A binder for this winged helix-turn-helix domain-containing protein from a Planctomycetaceae bacterium faces a mixed chemical problem. The site presents tryptophan, isoleucine, methionine and phenylalanine side chains among arginines and aspartates, so a partner has to cover nonpolar surface without stranding charges away from water.

The target sequence is: MRQTDFADRSRDEQIGAIAGTIWQFLNSNDQVSASKLVKEIEGSRDLIMQGIGWLAREGKLEFIAKQKGKQRQLIRLK

The starting design, a 78-residue minibinder, is: DEDDDDDLDPLDAEIIAGGILAELHIEYDRARRKGEIDEEVRKEIRKMAKEALKYAKKADPKYRKEIEEIVEEILRSI

Modelled complex:
Amino acid sequence: MRQTDFADRSRDEQIGAIAGTIWQFLNSNDQVSASKLVKEIEGSRDLIMQGIGWLAREGKLEFIAKQKGKQRQLIRLK
Amino acid sequence: DEDDDDDLDPLDAEIIAGGILAELHIEYDRARRKGEIDEEVRKEIRKMAKEALKYAKKADPKYRKEIEEIVEEILRSI
């Protein structure tokens, strides 16, 4: 039987928490790549990508290509 | 609709798939807590799973497998 302690949150609660952490990171940093988010934020890559995707689906993110071509996408809050 | 976004960056594809997976987890966890995974819920989950797999095919092969495993696990649960 599973218990819902802080260490064993349901997946929807984990997604909400990681999305909040990503939001706060972006609020304190102007724009960063998704690779930077994965590197700097604690959590599995799949959970972080789900958090990024969730914020994007809510319309809270802007994706910015670099000048003079599309070398690396940057992410910031709208 | 099968041939839209031919030049989608693999990272962007992974982010889109991630957002769909996040929504899948939320829908699944909500229905599971109510004990009511019914025909309408299963139909919506299968639809979103198919869409997530569409974008997973465009992601980096290493991360595609992880996305596919998550989708398969959800589908086995409904």

Every structure and effect described here is computed, and none is confirmed by experiment.

The binder engages mainly through helix 1. Its Ile15 lies against target Met49, Ile52 and Phe63, its Ala22 and Ile26 meet target Trp54, and its Glu14, Glu23 and Arg33 pair with target Arg45, Arg57 and Asp12, respectively. From helix 3, Tyr63 and Ile70 rest on target Arg45 and Asp46. Substitutions always refer to the binder, and each candidate is compared with the parent, the best design up to that point.

The first candidate combines p.Gly19Leu and p.Ile20Gln in helix 1, and is predicted to bind far less tightly than the parent. Binder Gly19 grazes target Gln50, Gly53, Trp54 and Arg57, while binder Ile20 just reaches that arginine. The variant cannot be placed reliably on the target. Leucine may not fit where glycine lets the helices approach closely, although the glutamine could also contribute.

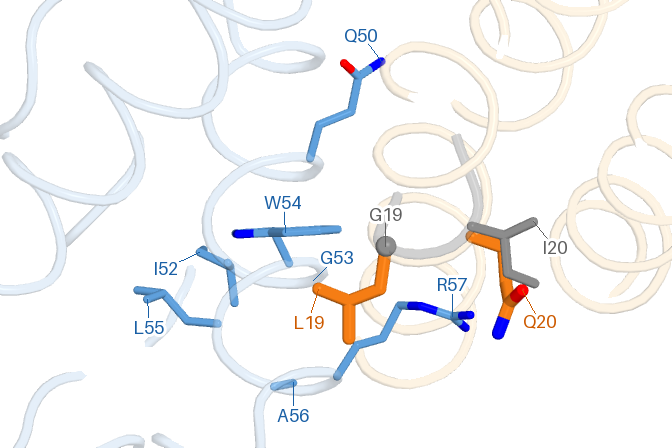
The p.Gly19Leu and p.Ile20Gln variant is overlaid on the parent's pose near target Gln50, Gly53, Trp54 and Arg57, with old side chains gray, new ones orange and target residues blue. Here and below, any dashes link polar atoms that lie close in one sampled model; only those that persist from model to model count as bonds in the text.

With p.Leu11Tyr and p.Glu14Pro in place, predicted binding is much weaker than for the parent. In binder helix 1, Leu11 touches target Ala34, and Glu14 forms a salt bridge with target Arg45 while lying along target Met49. No dependable binding geometry remains in the variant. Proline removes the charge and a backbone hydrogen-bond donor, and tyrosine adds bulk, so either could be responsible.

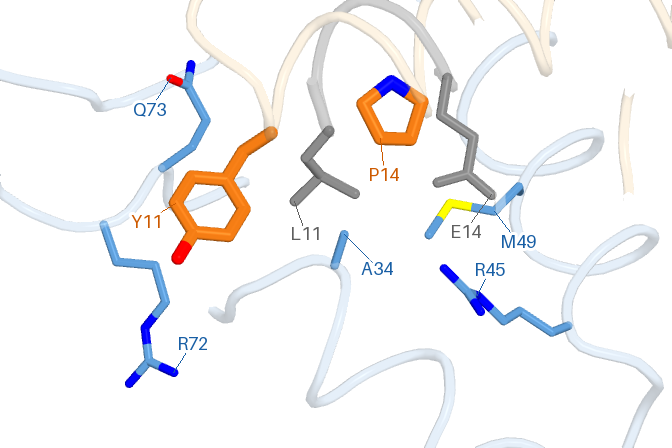
The p.Leu11Tyr and p.Glu14Pro sites are shown with target Ala34, Arg45, Met49 and Gln73.

The pair p.Glu14Asp and p.Arg33Glu appears to impair modelled binding severely. Both alter salt bridges made by helix 1, and the resulting complex is uncertain. Aspartate keeps the charge but has less reach toward target Arg45, whereas glutamate at binder position 33 would confront target Asp12 with a like charge. The starting design remains the parent.

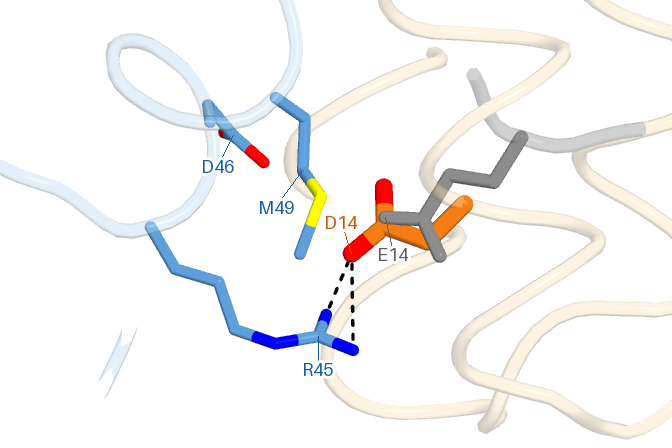
The p.Glu14Asp site is shown with target Arg45, Asp46 and Met49.

The p.Glu66Arg variant is expected to bind more tightly than the parent. Glu66, in binder helix 3, has no lasting contact with the target, but arginine lies against target Asp46 and forms a salt bridge with it. A long, positive side chain probably suits this acidic spot in both reach and charge. This candidate becomes the parent.

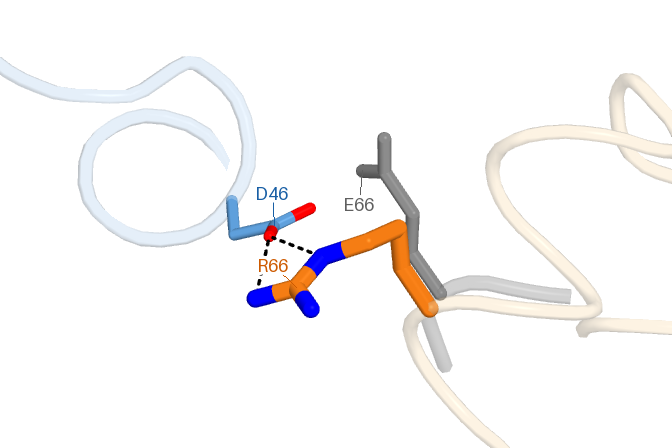
The p.Glu66Arg site is shown with target Asp46.

With p.Asp5Pro and p.Arg32Trp in place, predicted binding is about the same as for the parent. Neither binder position, in the opening loop and helix 1 respectively, engages the target consistently before or after. Even a large aromatic group seems to offer little without a surface to cover, and neither substitution is kept.

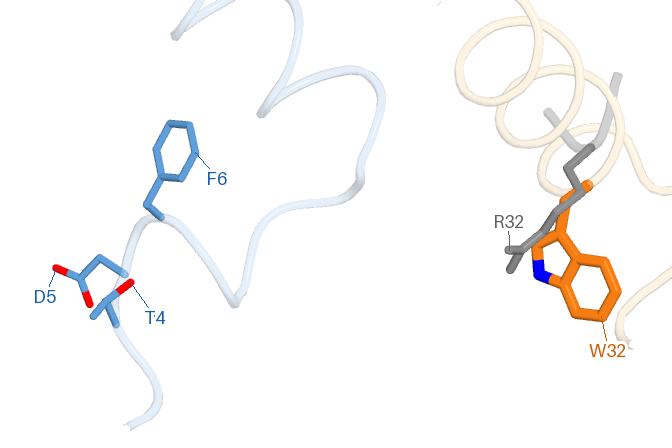
The p.Arg32Trp site is shown with target Thr4, Asp5 and Phe6.

Together, p.Ala22Asp and p.Glu23Met appear to weaken computed binding greatly. In the parent's helix 1, Ala22 nestles among target Ile15, Gln50 and Trp54, and Glu23 leans on that tryptophan while pairing with target Arg57. The candidate has no trustworthy placement. Plausibly, it pays for burying a carboxylate, for losing the salt bridge, or for both.

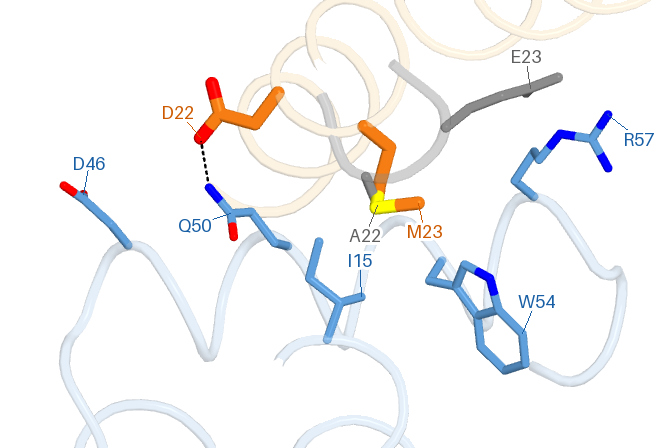
The p.Ala22Asp and p.Glu23Met sites are shown with target Ile15, Gln50, Trp54 and Arg57.

The variant carrying p.Leu21Pro and p.Glu23Gln is predicted to bind much less tightly than the parent. Binder Leu21 normally contacts target Gln50, but the new contacts cannot be assigned with confidence. Proline may distort the middle of helix 1, and glutamine, though similar in shape to glutamate, offers target Arg57 no countercharge.

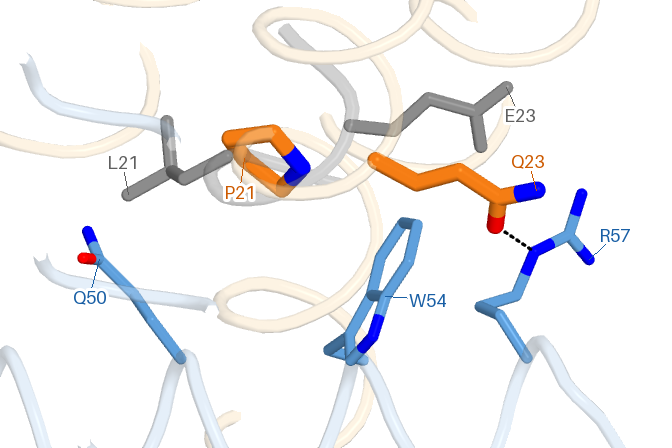
The p.Leu21Pro and p.Glu23Gln sites are shown with target Gln50, Trp54 and Arg57.

With p.Ala22Met and p.Glu23Leu in place, modelled binding is far weaker than for the parent. No convincing complex emerges, so extra hydrophobicity near target Trp54 is evidently not enough. Methionine may overfill the space that alanine occupies, and leucine cannot form a salt bridge with target Arg57.

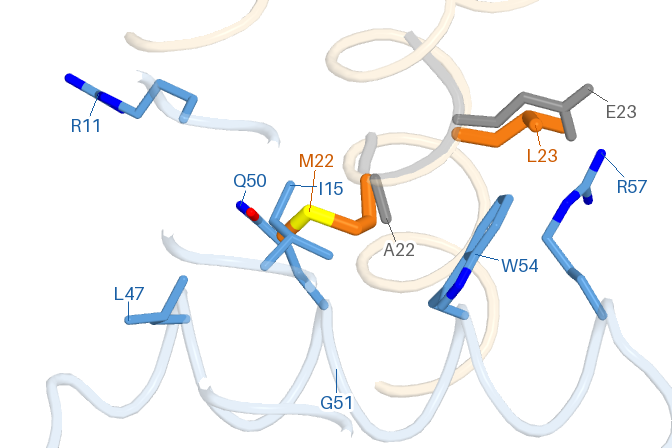
The p.Ala22Met and p.Glu23Leu variant is overlaid on the parent's pose near target Ile15, Gln50, Trp54 and Arg57.

Combining p.Glu14Asp with p.Arg66Tyr appears to impair predicted binding sharply. The parent uses these positions to pair with the neighbouring target charges Arg45 and Asp46, and the candidate's position on the target is unresolved. Shortening the acid while removing the base may undo that complementary arrangement.

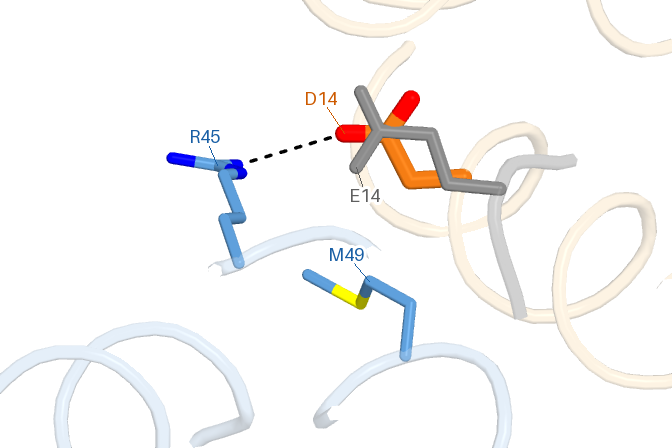
The p.Glu14Asp site is shown with target Arg45 and Met49.

The p.Asp6Glu and p.His25Leu variant is expected to bind far less tightly than the parent. Binder loop position 6 stays out of steady contact, and Leu25 in helix 1 touches target Arg11 and Ile15 just as histidine does. Binder Ile26 gains target Ile15, but binder Leu21 loses target Gln50, and binder Asp29 loses its packing against target Asp12 and its hydrogen bond to that residue's backbone. These shifts do not clearly explain so large a drop.

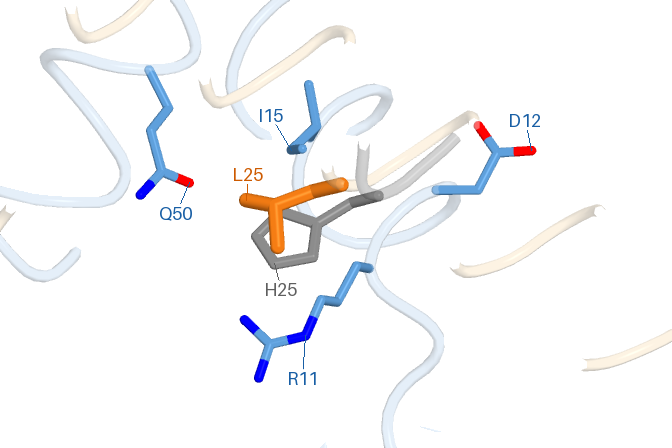
The p.His25Leu site is shown with target Arg11, Asp12, Ile15 and Gln50.

With p.Asp5Gln and p.Glu14Tyr in place, computed binding is much weaker than for the parent. The binding mode is uncertain. Binder position 5 makes no regular contact in the parent and tolerates proline in an earlier candidate, so suspicion falls on the loss of the acid facing target Arg45, although that change is not isolated. A rigid ring could also sit poorly where glutamate runs along target Met49.

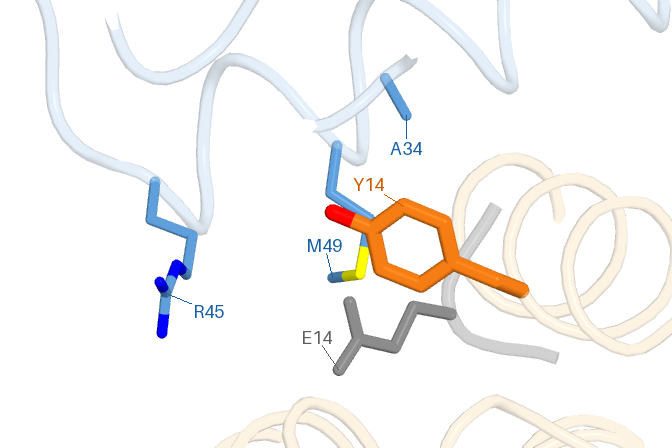
The p.Glu14Tyr site is shown with target Ala34, Arg45 and Met49.

Together, p.Glu14Ile and p.Arg66Asn appear to impair predicted binding greatly. This candidate likewise lacks a reliable placement. Both new side chains are neutral, so the loss of the salt bridges to target Arg45 and Asp46 is a likely cause.

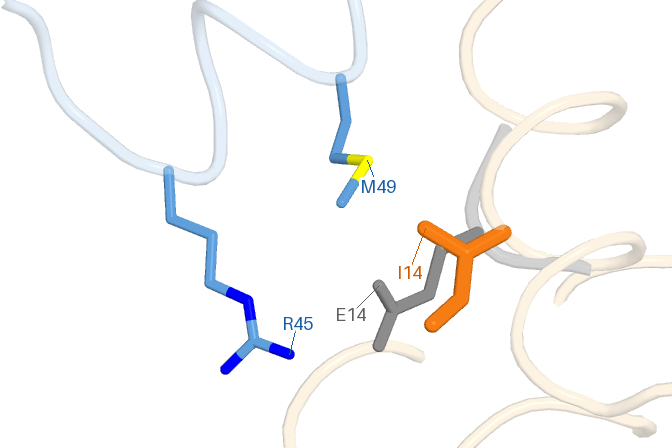
The p.Glu14Ile site is shown with target Arg45 and Met49.

The p.His25Glu variant is predicted to bind about as well as the parent. Glutamate gives up target Ile15 but stays against target Arg11, adding a salt bridge to it and a hydrogen bond to target Gln50. Nearby, binder Ile26 gains target Arg11 and Ile15, and binder Asp29 trades target Asp12 for Arg11. Gains and losses may cancel, and the substitution is not kept.

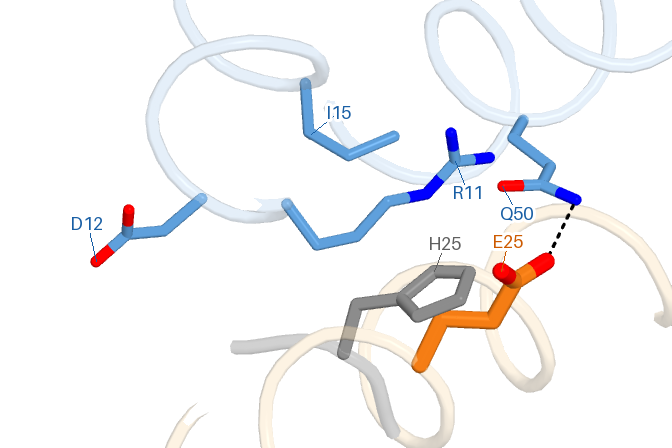
The p.His25Glu site is shown with target Arg11, Asp12, Ile15 and Gln50.

With p.Asp1Ser and p.Ile26Phe in place, predicted binding is stronger than for the parent. The binder's terminal residue has no persistent contact in either form. Phe26 in helix 1 retains target Asp12 and Trp54 and also reaches target Ile15, suggesting that the ring covers this largely nonpolar patch more fully. It is the likelier contributor, though untested alone, and both substitutions pass into the parent.

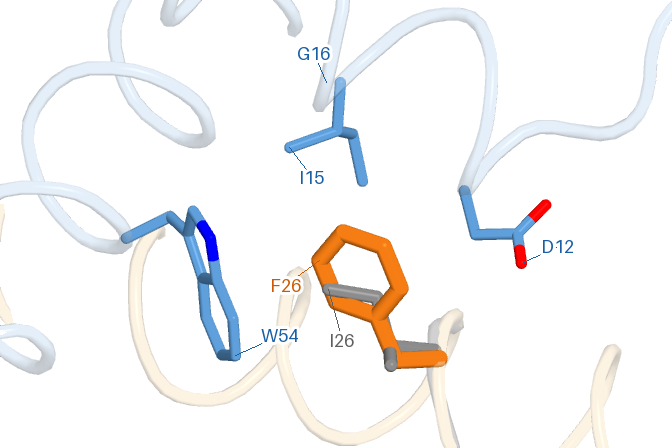
The p.Ile26Phe site is shown with target Asp12, Ile15, Gly16 and Trp54.

The pair p.Leu11Asn and p.Ile20Met appears to weaken modelled binding severely. In the parent, binder Leu11 contacts target Ala34 and Met49, and binder Ile20 skims target Arg57. How the variant meets the target is unclear. Polar asparagine probably suits the nonpolar surface opposite position 11 poorly, though the new methionine may share the blame.

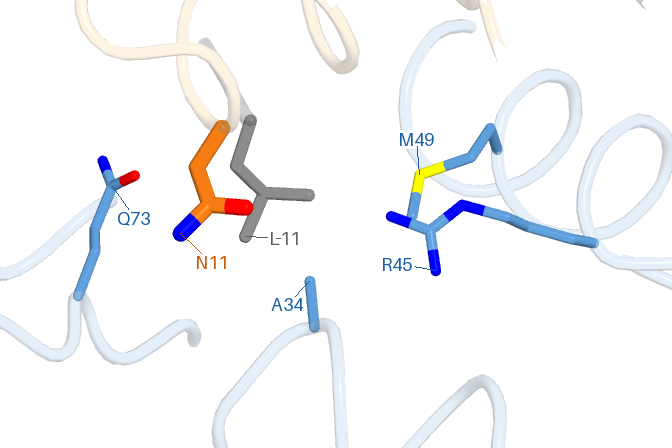
The p.Leu11Asn site is overlaid on the parent's pose near target Ala34, Arg45, Met49 and Gln73.

The variant carrying p.Asp12Leu and p.Asp29His, both in helix 1, is expected to bind more tightly than the parent. Binder position 12 exchanges a hydrogen bond to target Gln73 for packing against target Phe63 and Gln73, while binder Asp9 takes up hydrogen bonding to that glutamine and binder Leu11 also meets it. Binder His29 rests on target Ser10 and Asp12, giving up a backbone hydrogen bond but removing an acid from beside an acid. Better packing and less repulsion may both help, and both substitutions are kept.

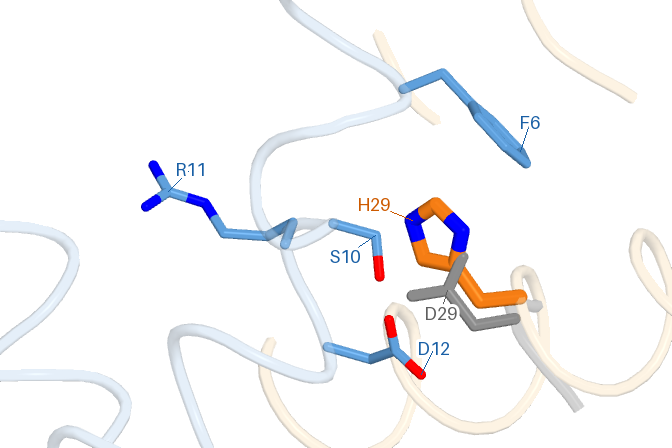
The p.Asp29His site is shown with target Phe6, Ser10, Arg11 and Asp12.

The best design overall carries p.Asp1Ser, p.Asp12Leu, p.Ile26Phe, p.Asp29His and p.Glu66Arg, and is predicted to bind far better than the start, with a confidently modelled interface.

Its sequence is: SEDDDDDLDPLLAEIIAGGILAELHFEYHRARRKGEIDEEVRKEIRKMAKEALKYAKKADPKYRKRIEEIVEEILRSI

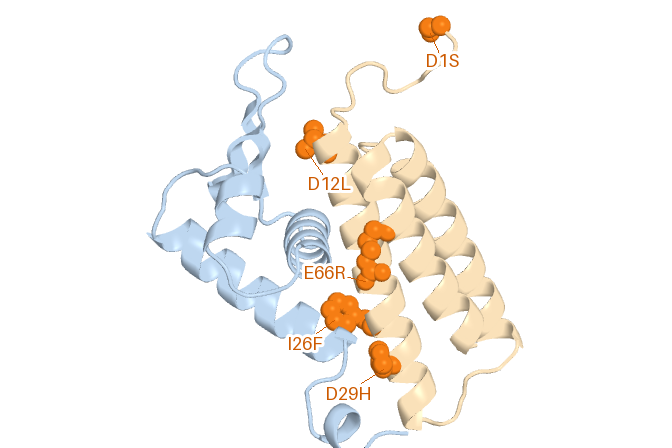
The final complex shows the target in pale blue and the binder in pale orange, with side chains that differ from the start as orange spheres.

For this target, the predictions favor nonpolar side chains at binder positions 11, 12 and 15, facing target Ala34, Met49, Ile52 and Phe63, and an aromatic ring at 26 against target Ile15 and Trp54. Around these they favor matched charges: binder Glu14 for target Arg45, Glu23 for target Arg57, Arg33 for target Asp12 and Glu13, and Arg66 for target Asp46. On the evidence of paired substitutions, they also favor keeping binder positions 19 and 22 small, and avoiding proline in the body of helix 1, a shortened or neutral side chain at 14, and acids at 29 or 33 beside target Asp12.